# A nanobody against uroporphyrin-III C-methyltransferase

The target was uroporphyrin-III C-methyltransferase from Bacteroidales, possibly a single domain of it.

Target sequence: MKIQIKIKRVYDEPSESDGLRVLVDKFWPRGVKKIDLPYDIWAKGIVPSDVLRQTFHKDIPTRFDEFAKQYAQELRKSEGFHSFIQDLKTRNTDTLTLLYASRFPKTNHALVLQKEIERVLK

Starting nanobody, numbered sequentially along the chain: QVQLVESGGGLVQAGGSLRLACIASGRTFSIPAMAWFRQAPGKEREFVAAIFWANGNTYYGESVKGRFTISRDNAKNTVYLQMNRLKPEDTAVYFCAATNIFSNKVSDEDLYLFWGQGTQVTVSS

Co-folded model of the target and the binder:
Amino acid sequence: MKIQIKIKRVYDEPSESDGLRVLVDKFWPRGVKKIDLPYDIWAKGIVPSDVLRQTFHKDIPTRFDEFAKQYAQELRKSEGFHSFIQDLKTRNTDTLTLLYASRFPKTNHALVLQKEIERVLK
Amino acid sequence: QVQLVESGGGLVQAGGSLRLACIASGRTFSIPAMAWFRQAPGKEREFVAAIFWANGNTYYGESVKGRFTISRDNAKNTVYLQMNRLKPEDTAVYFCAATNIFSNKVSDEDLYLFWGQGTQVTVSS
């Protein structure tokens, strides 16, 4: 079964076409009440590590290529990521939407996660 | 929102066995892990066992390893705790817990967002 992997900001309108909605930020998004964010899973076990975040110090948009390479390497050796993929395969869902708070739509960690999930599920 | 209902508690003699069940309802589709905790009178709540829903991996508190077994029935949205060779010190209220947070920190009480009301287990000498 092929699963479509989408990314979407937490501030964008929810859609029934989002399928399984998974929050992929370490901290709860600023300015969003928990009752106001429709999400299914908060995947804290697959977010960038504390070490990786410290290394880039909020400089992800500027140094995205470096960040993306290191985060992908983290995911490939991560037991949490492997378990998340196993979990995803057991679900009867056509679409996974990764929810993120970053204001940078082309240089955020959800893009890296999207590509790694797509790579493993091919 | 997830609701959890425990059953199977009761009075049993030391050396005996009990099987607890926890039935989940509501948005159970999104639950990556479920667990059992217990609280004896005058003591803090203690981790007993956890199970990852998808791969079935289990984790146990040190005091119950080898005696208790956690298992699941995905079709019934039910988690079981088989308790063998019960001791008086196993006497406690047993709580079922669940989380929609995907994390490896399954023994951490703060991971679990949804809790049952508990079922009493009493082990007599």

All structures and binding effects here were computed, not measured, and may be mistaken.

## 1. Asn104→Asp

Asn104, in the nanobody's CDR3, had no lasting contact with the target. Swapping it for Asp was expected to leave affinity about the same, and the parent sequence was retained. Asp104 formed no stable contact either, which probably explained why an added charge of similar size mattered so little.

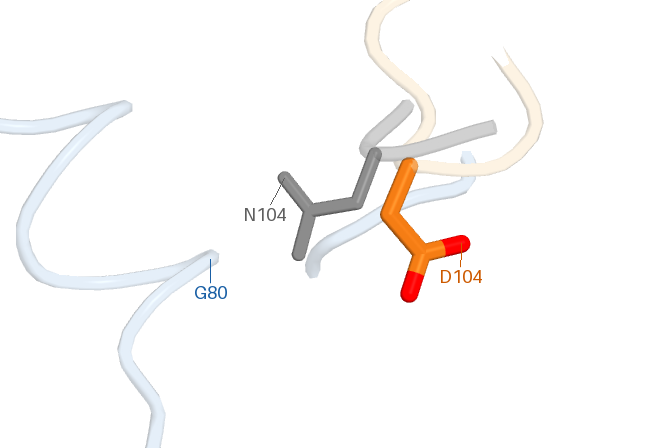
Asn104→Asp near target Gly80, with the old side chain in gray, the new one in orange and the target in blue. The close-ups each come from a single predicted structure, whose polar contacts are dashed; a bond that most other predictions lack is treated as absent in the text.

## 2. Asn104→Trp

The next variant placed Trp at the same unengaged position. By the model, it was far less likely to bind, and the swap was dropped. No reliable binding arrangement emerged. A site that tolerated Asn and Asp may have lacked room for a bulky indole ring.

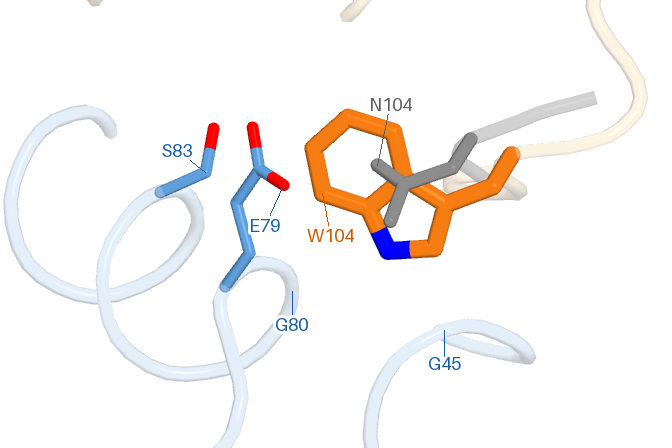
Asn104→Trp with target Gly45, Glu79, Gly80 and Ser83.

## 3. Asn100→Arg

Asn100 in CDR3 hydrogen-bonded to the backbone of target Asp40 and shared a main-chain hydrogen bond with target Trp42. The swap to Arg was expected to reduce affinity, so Asn stayed. Arg100 preserved the Trp42 bond but traded the Asp40 bond for one to the backbone of target Tyr39, against which it also rested. The short amide seemed better matched to this loop than a long, flexible side chain.

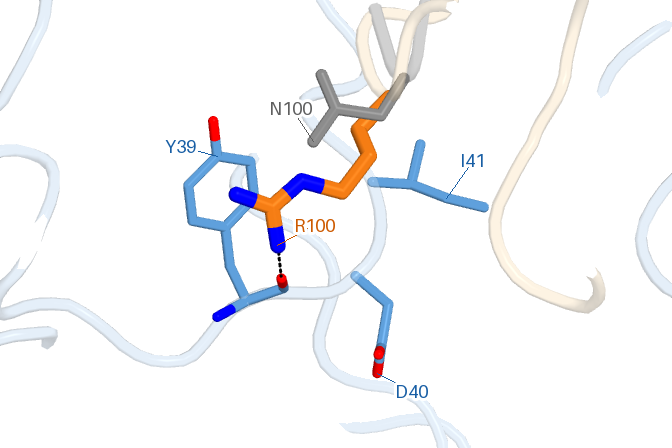
Asn100→Arg beside target Tyr39, Asp40 and Ile41.

## 4. Phe102→Leu

Phe102 in CDR3 made main-chain hydrogen bonds with target Trp42, Lys44 and Gly45, and lay against Ala43 and the helix residues Ser83 and Phe84. With Leu there, the nanobody was much less likely to bind, by the model, and Phe was kept. The variant could not be placed on the target with confidence. Leu was hydrophobic too, but probably could not fill the space between loop and helix as a flat ring did.

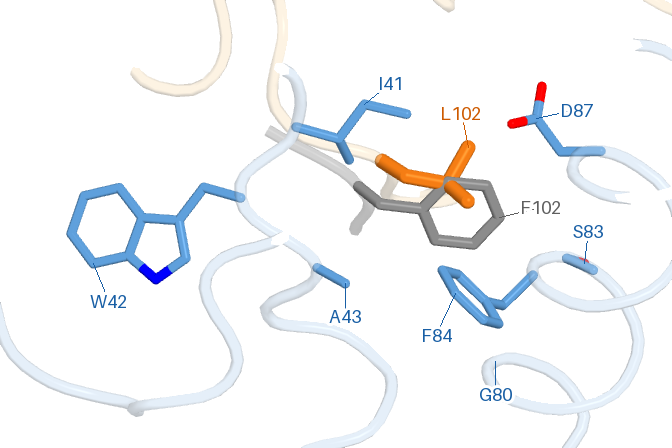
Phe102→Leu among target Ala43, Ser83 and Phe84.

## 5. Ile101→Pro

Ile101 in CDR3, which leaned on target Trp42 and Lys44, was swapped for Pro. A large reduction in affinity was expected, and the swap was set aside. The modelled complex was uncertain. Pro lacks a backbone NH and restricts the chain, so it may have distorted the segment whose flanking residues hydrogen-bonded to the target loop.

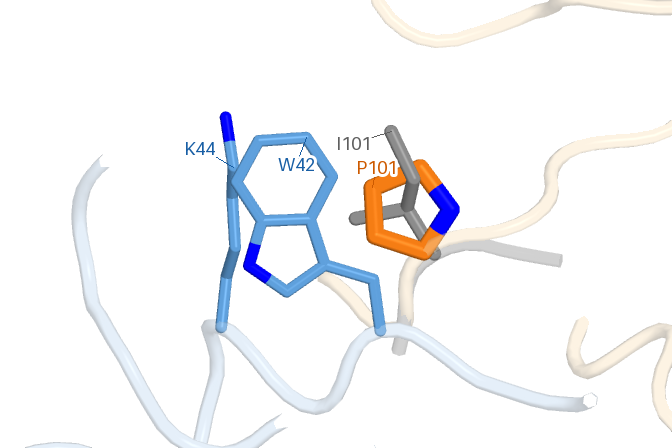
Ile101→Pro, overlaid on the parent's pose, with target Trp42 and Lys44.

## 6. Phe102→Asp

Here Asp replaced the ring that touched target Ala43, Ser83 and Phe84. The model made this variant far less likely to bind, leaving the parent sequence unchanged. No dependable pose was found. Besides losing the ring's packing, the swap would presumably have forced a carboxylate to shed water in a largely nonpolar site.

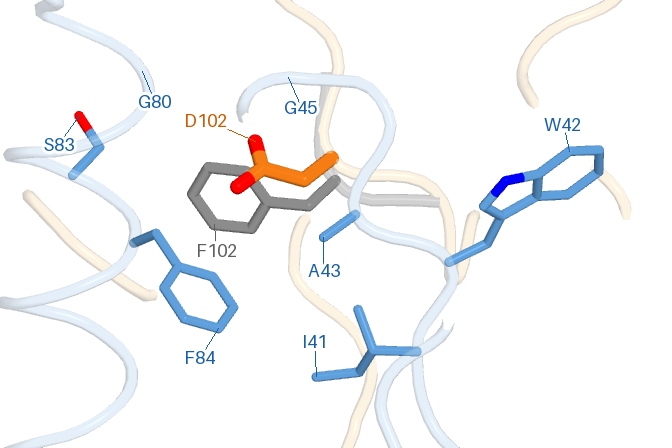
Phe102→Asp, overlaid on the parent's pose, with target Ala43, Ser83 and Phe84.

## 7. Phe102→Asn

Asn, the neutral counterpart of Asp, was tried in the same niche between the target's loop and helix. It was expected to reduce affinity sharply and was discarded. Again the docking was uncertain. Charge alone therefore seemed unable to explain the Asp result, since Leu, Asp and Asn all lacked the aromatic ring.

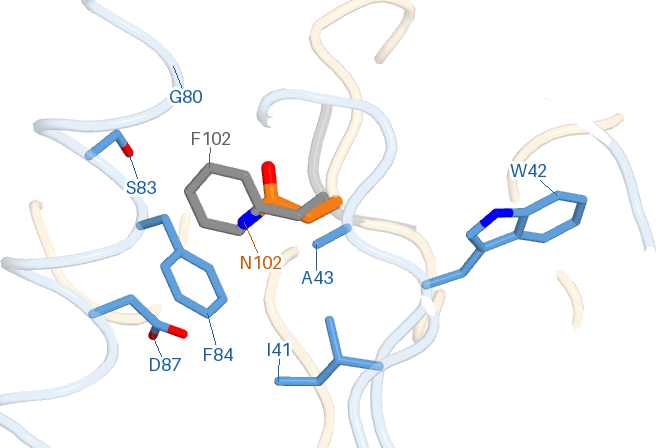
Phe102→Asn with target Ala43, Ser83 and Phe84.

## 8. Ile101→Leu

This swap exchanged Ile101, the contact for target Trp42 and Lys44, for its isomer Leu. Binding became far less likely, by the model, so Ile remained. The variant had no trustworthy pose to inspect. With size and hydrophobicity nearly unchanged, shape was the likely cause: Ile branches next to the backbone, which favors an extended chain suited to main-chain pairing.

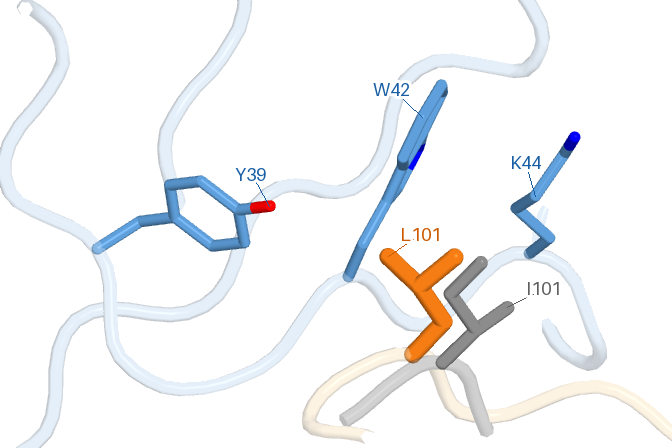
Ile101→Leu near target Tyr39, Trp42 and Lys44.

## 9. Ala54→Phe

Ala54 in CDR2 touched only Asp87 on the target helix. Swapping it for Phe was expected to enhance affinity, and this variant became the parent sequence. Phe54 lay across target Ser83, Gln86 and Asp87. Although these residues are polar, their carbon atoms probably offered the ring a surface that a methyl group could not reach.

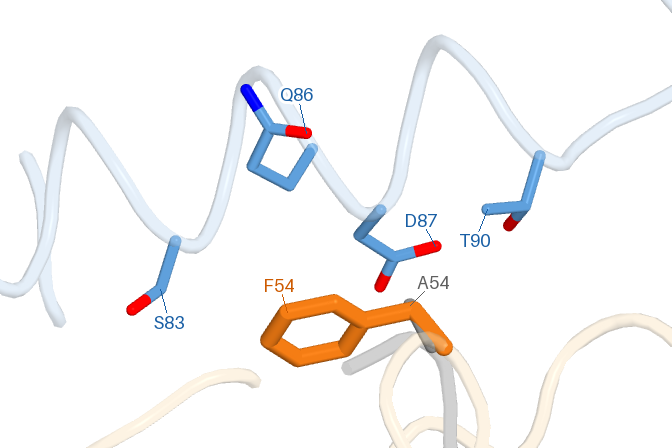
Ala54→Phe with target Ser83, Gln86, Asp87 and Thr90.

## 10. Phe29→Ser

In the new parent, Phe29 of CDR1 rested against target Asp40 and made a backbone hydrogen bond to target Arg91. The Ser variant was less likely to bind, by the model, and was not pursued. The Arg91 bond survived while the Asp40 contact disappeared, suggesting that the ring contributed packing of its own.

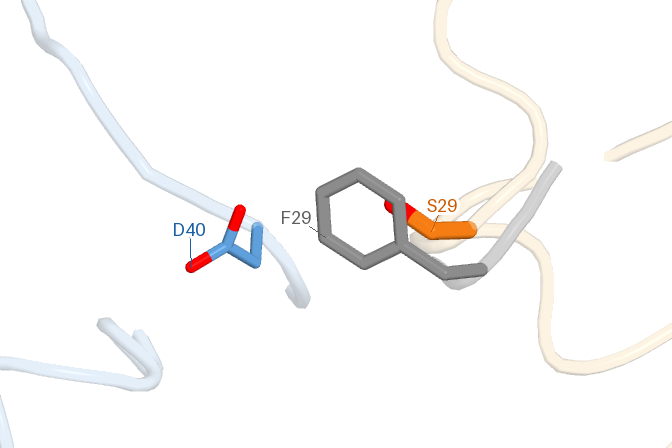
Phe29→Ser beside target Asp40.

## 11. Arg27→Tyr

Arg27 in CDR1 formed a salt bridge with target Asp40. Tyr in its place was expected to reduce affinity, so Arg was retained. Tyr27 found no steady partner, and the nanobody's Ser30 also lost touch with Asp40. The charge pair may have helped hold CDR1 against the target loop.

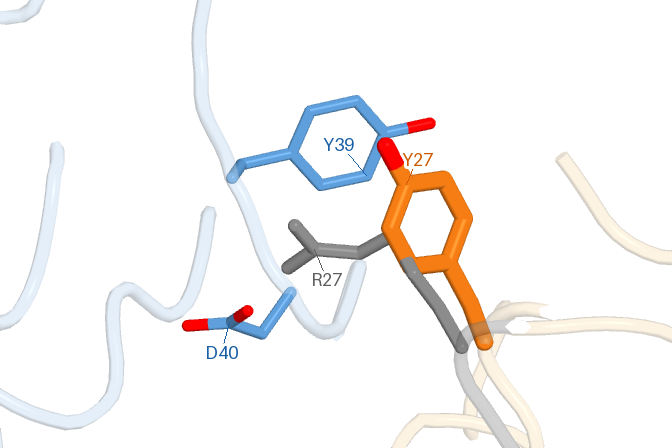
Arg27→Tyr with target Tyr39 and Asp40.

## 12. Arg27→Met

Met, flexible but uncharged, next replaced the arginine that paired with target Asp40. By the model, this variant was also less likely to bind, and the parent sequence stood. Met27 made no lasting contact, Ser30 left target Asp40, and Phe29 lost its bond to target Arg91. Both swaps at position 27 pointed to the positive charge as the missing feature.

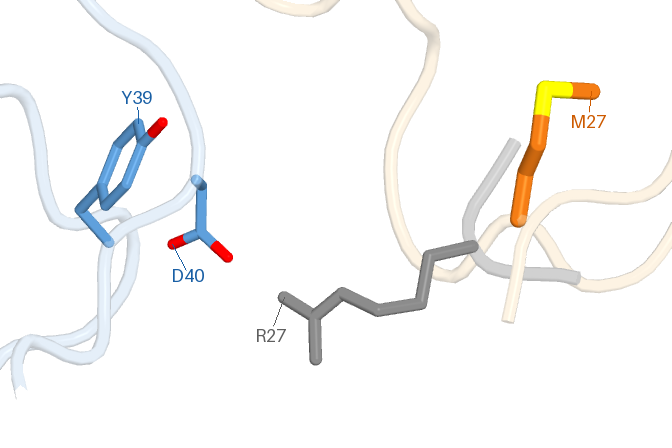
Arg27→Met with target Tyr39 and Asp40.

## 13. Phe102→Tyr

Phe102, which in this parent touched target Asp87 as well as Ala43, Ser83 and Phe84, was swapped for Tyr. The added hydroxyl was expected to reduce affinity greatly, and the variant was dropped. Tyr102 kept the main-chain bonds, hydrogen-bonded to the backbone of target Phe84, and touched Gly80 instead of Asp87. The contacts gave no clear reason for the loss, though burying a hydroxyl may have cost more than its hydrogen bond repaid.

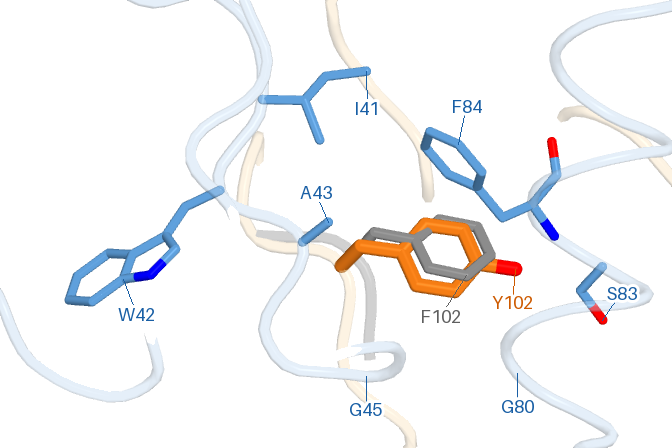
Phe102→Tyr with target Ala43, Gly80, Ser83 and Phe84.

## 14. Phe54→Ser

Phe54, covering target Ser83, Gln86 and Asp87, was changed to Ser. The result was far less likely to bind, by the model, so Phe stayed. Ser54 touched and hydrogen-bonded to Asp87 but reached neither of the other two residues. As with Ala, a small side chain left the helix less covered, and a polar bond competing with water apparently did not compensate.

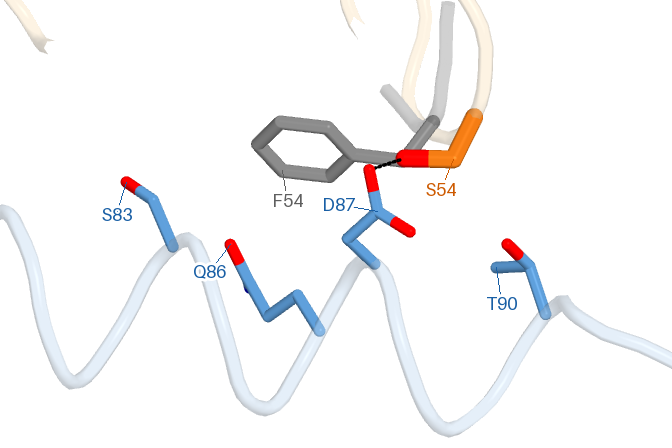
Phe54→Ser with target Ser83, Gln86 and Asp87.

## 15. Pro32→Val

Pro32 in CDR1 only grazed target Asp87. The swap to Val was expected to enhance affinity substantially, and it was carried into the parent sequence alongside Phe54. Val32 settled against target Ile41, while the neighboring Ile31 gained a backbone hydrogen bond to target Arg91. Val probably supplied a good hydrophobic partner, and removing the proline may have freed CDR1 to fit more closely.

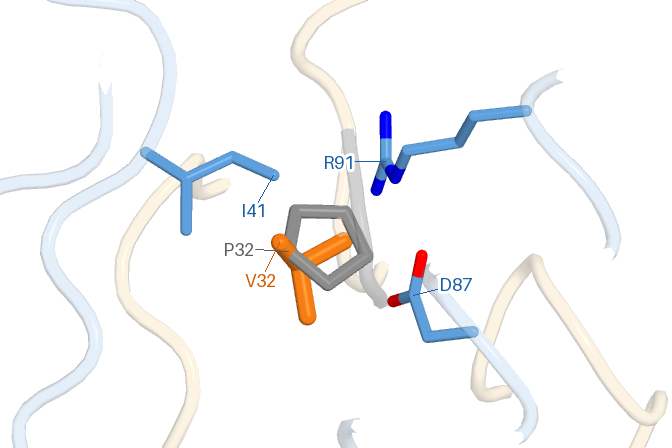
Pro32→Val with target Ile41, Asp87 and Arg91.

## 16. Ile101→Asn

In this parent, Ile101 still lay against target Trp42 and Lys44, and it was swapped for Asn. A steep fall in affinity was expected, and Ile was kept. Asn101 touched the same two residues, so the contacts alone did not explain the result. An amide probably suited the indole and the lysine's carbon chain poorly, and Asn, like Leu and Pro, lacked Ile's branched shape near the backbone.

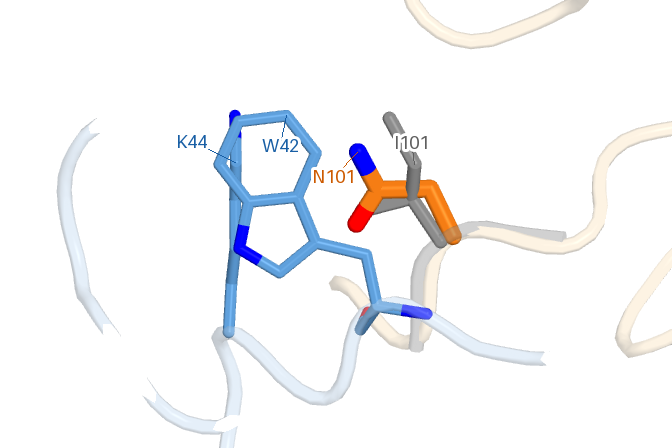
Ile101→Asn against target Trp42 and Lys44.

## 17. Phe102→Tyr with Val32 present

Tyr was tried again in place of Phe102, which touched target Ala43, Ser83, Phe84 and Asp87. By the model, the variant was less likely to bind, though the penalty was milder than before, and it was not adopted. Tyr102 retained those contacts and its main-chain bonds, adding hydrogen bonds to the backbones of target Ser83 and Phe84. However, the nanobody's Ile31 lost its bond to target Arg91, and Phe54 shifted from Ser83 and Gln86 toward Arg91. Accommodating the hydroxyl appeared to disturb the fit elsewhere.

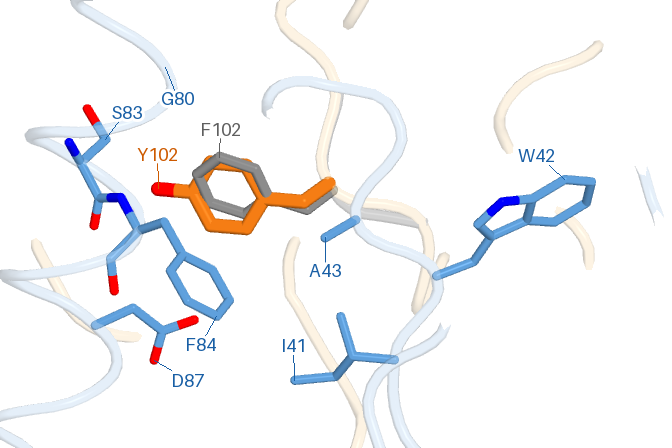
Phe102→Tyr in the Val32 parent, with target Ala43, Ser83, Phe84 and Asp87.

## What the predictions favored

The best design carried Ala54→Phe and Pro32→Val. By the model, it was far more likely to bind than the starting nanobody, and its interface was predicted with confidence.

Final sequence: QVQLVESGGGLVQAGGSLRLACIASGRTFSIVAMAWFRQAPGKEREFVAAIFWFNGNTYYGESVKGRFTISRDNAKNTVYLQMNRLKPEDTAVYFCAATNIFSNKVSDEDLYLFWGQGTQVTVSS

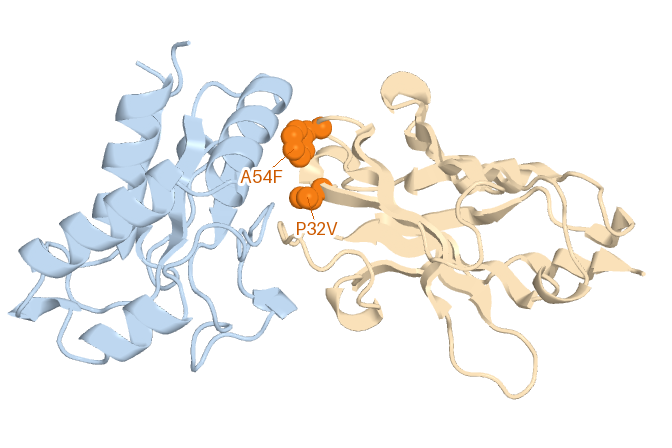
The final complex, with the target in pale blue, the nanobody in pale orange and the side chains at positions 32 and 54 as orange spheres.

The predictions favored a binder that gripped both the target's Tyr39–Gly45 loop and its Gly80–Arg91 helix. CDR3 formed the core, pairing its backbone with the loop. It did best with a short amide at position 100, Ile at 101 against target Trp42 and Lys44, and Phe at 102 between loop and helix.

Around that core, the model preferred a positive Arg27 for target Asp40, a ring at 29, a small hydrophobic Val32 against target Ile41, and a broad aromatic side chain at 54 on the helix. The backbone of CDR1 supplied hydrogen bonds to target Arg91.

The predictions argued against bulk at 104, Pro at 32, small side chains at 29 or 54, and loss of the charge at 27. Even conservative swaps at 101 and 102 were disfavored, and new hydrogen bonds at 54 or 102 did not make up for a well-fitted phenyl ring.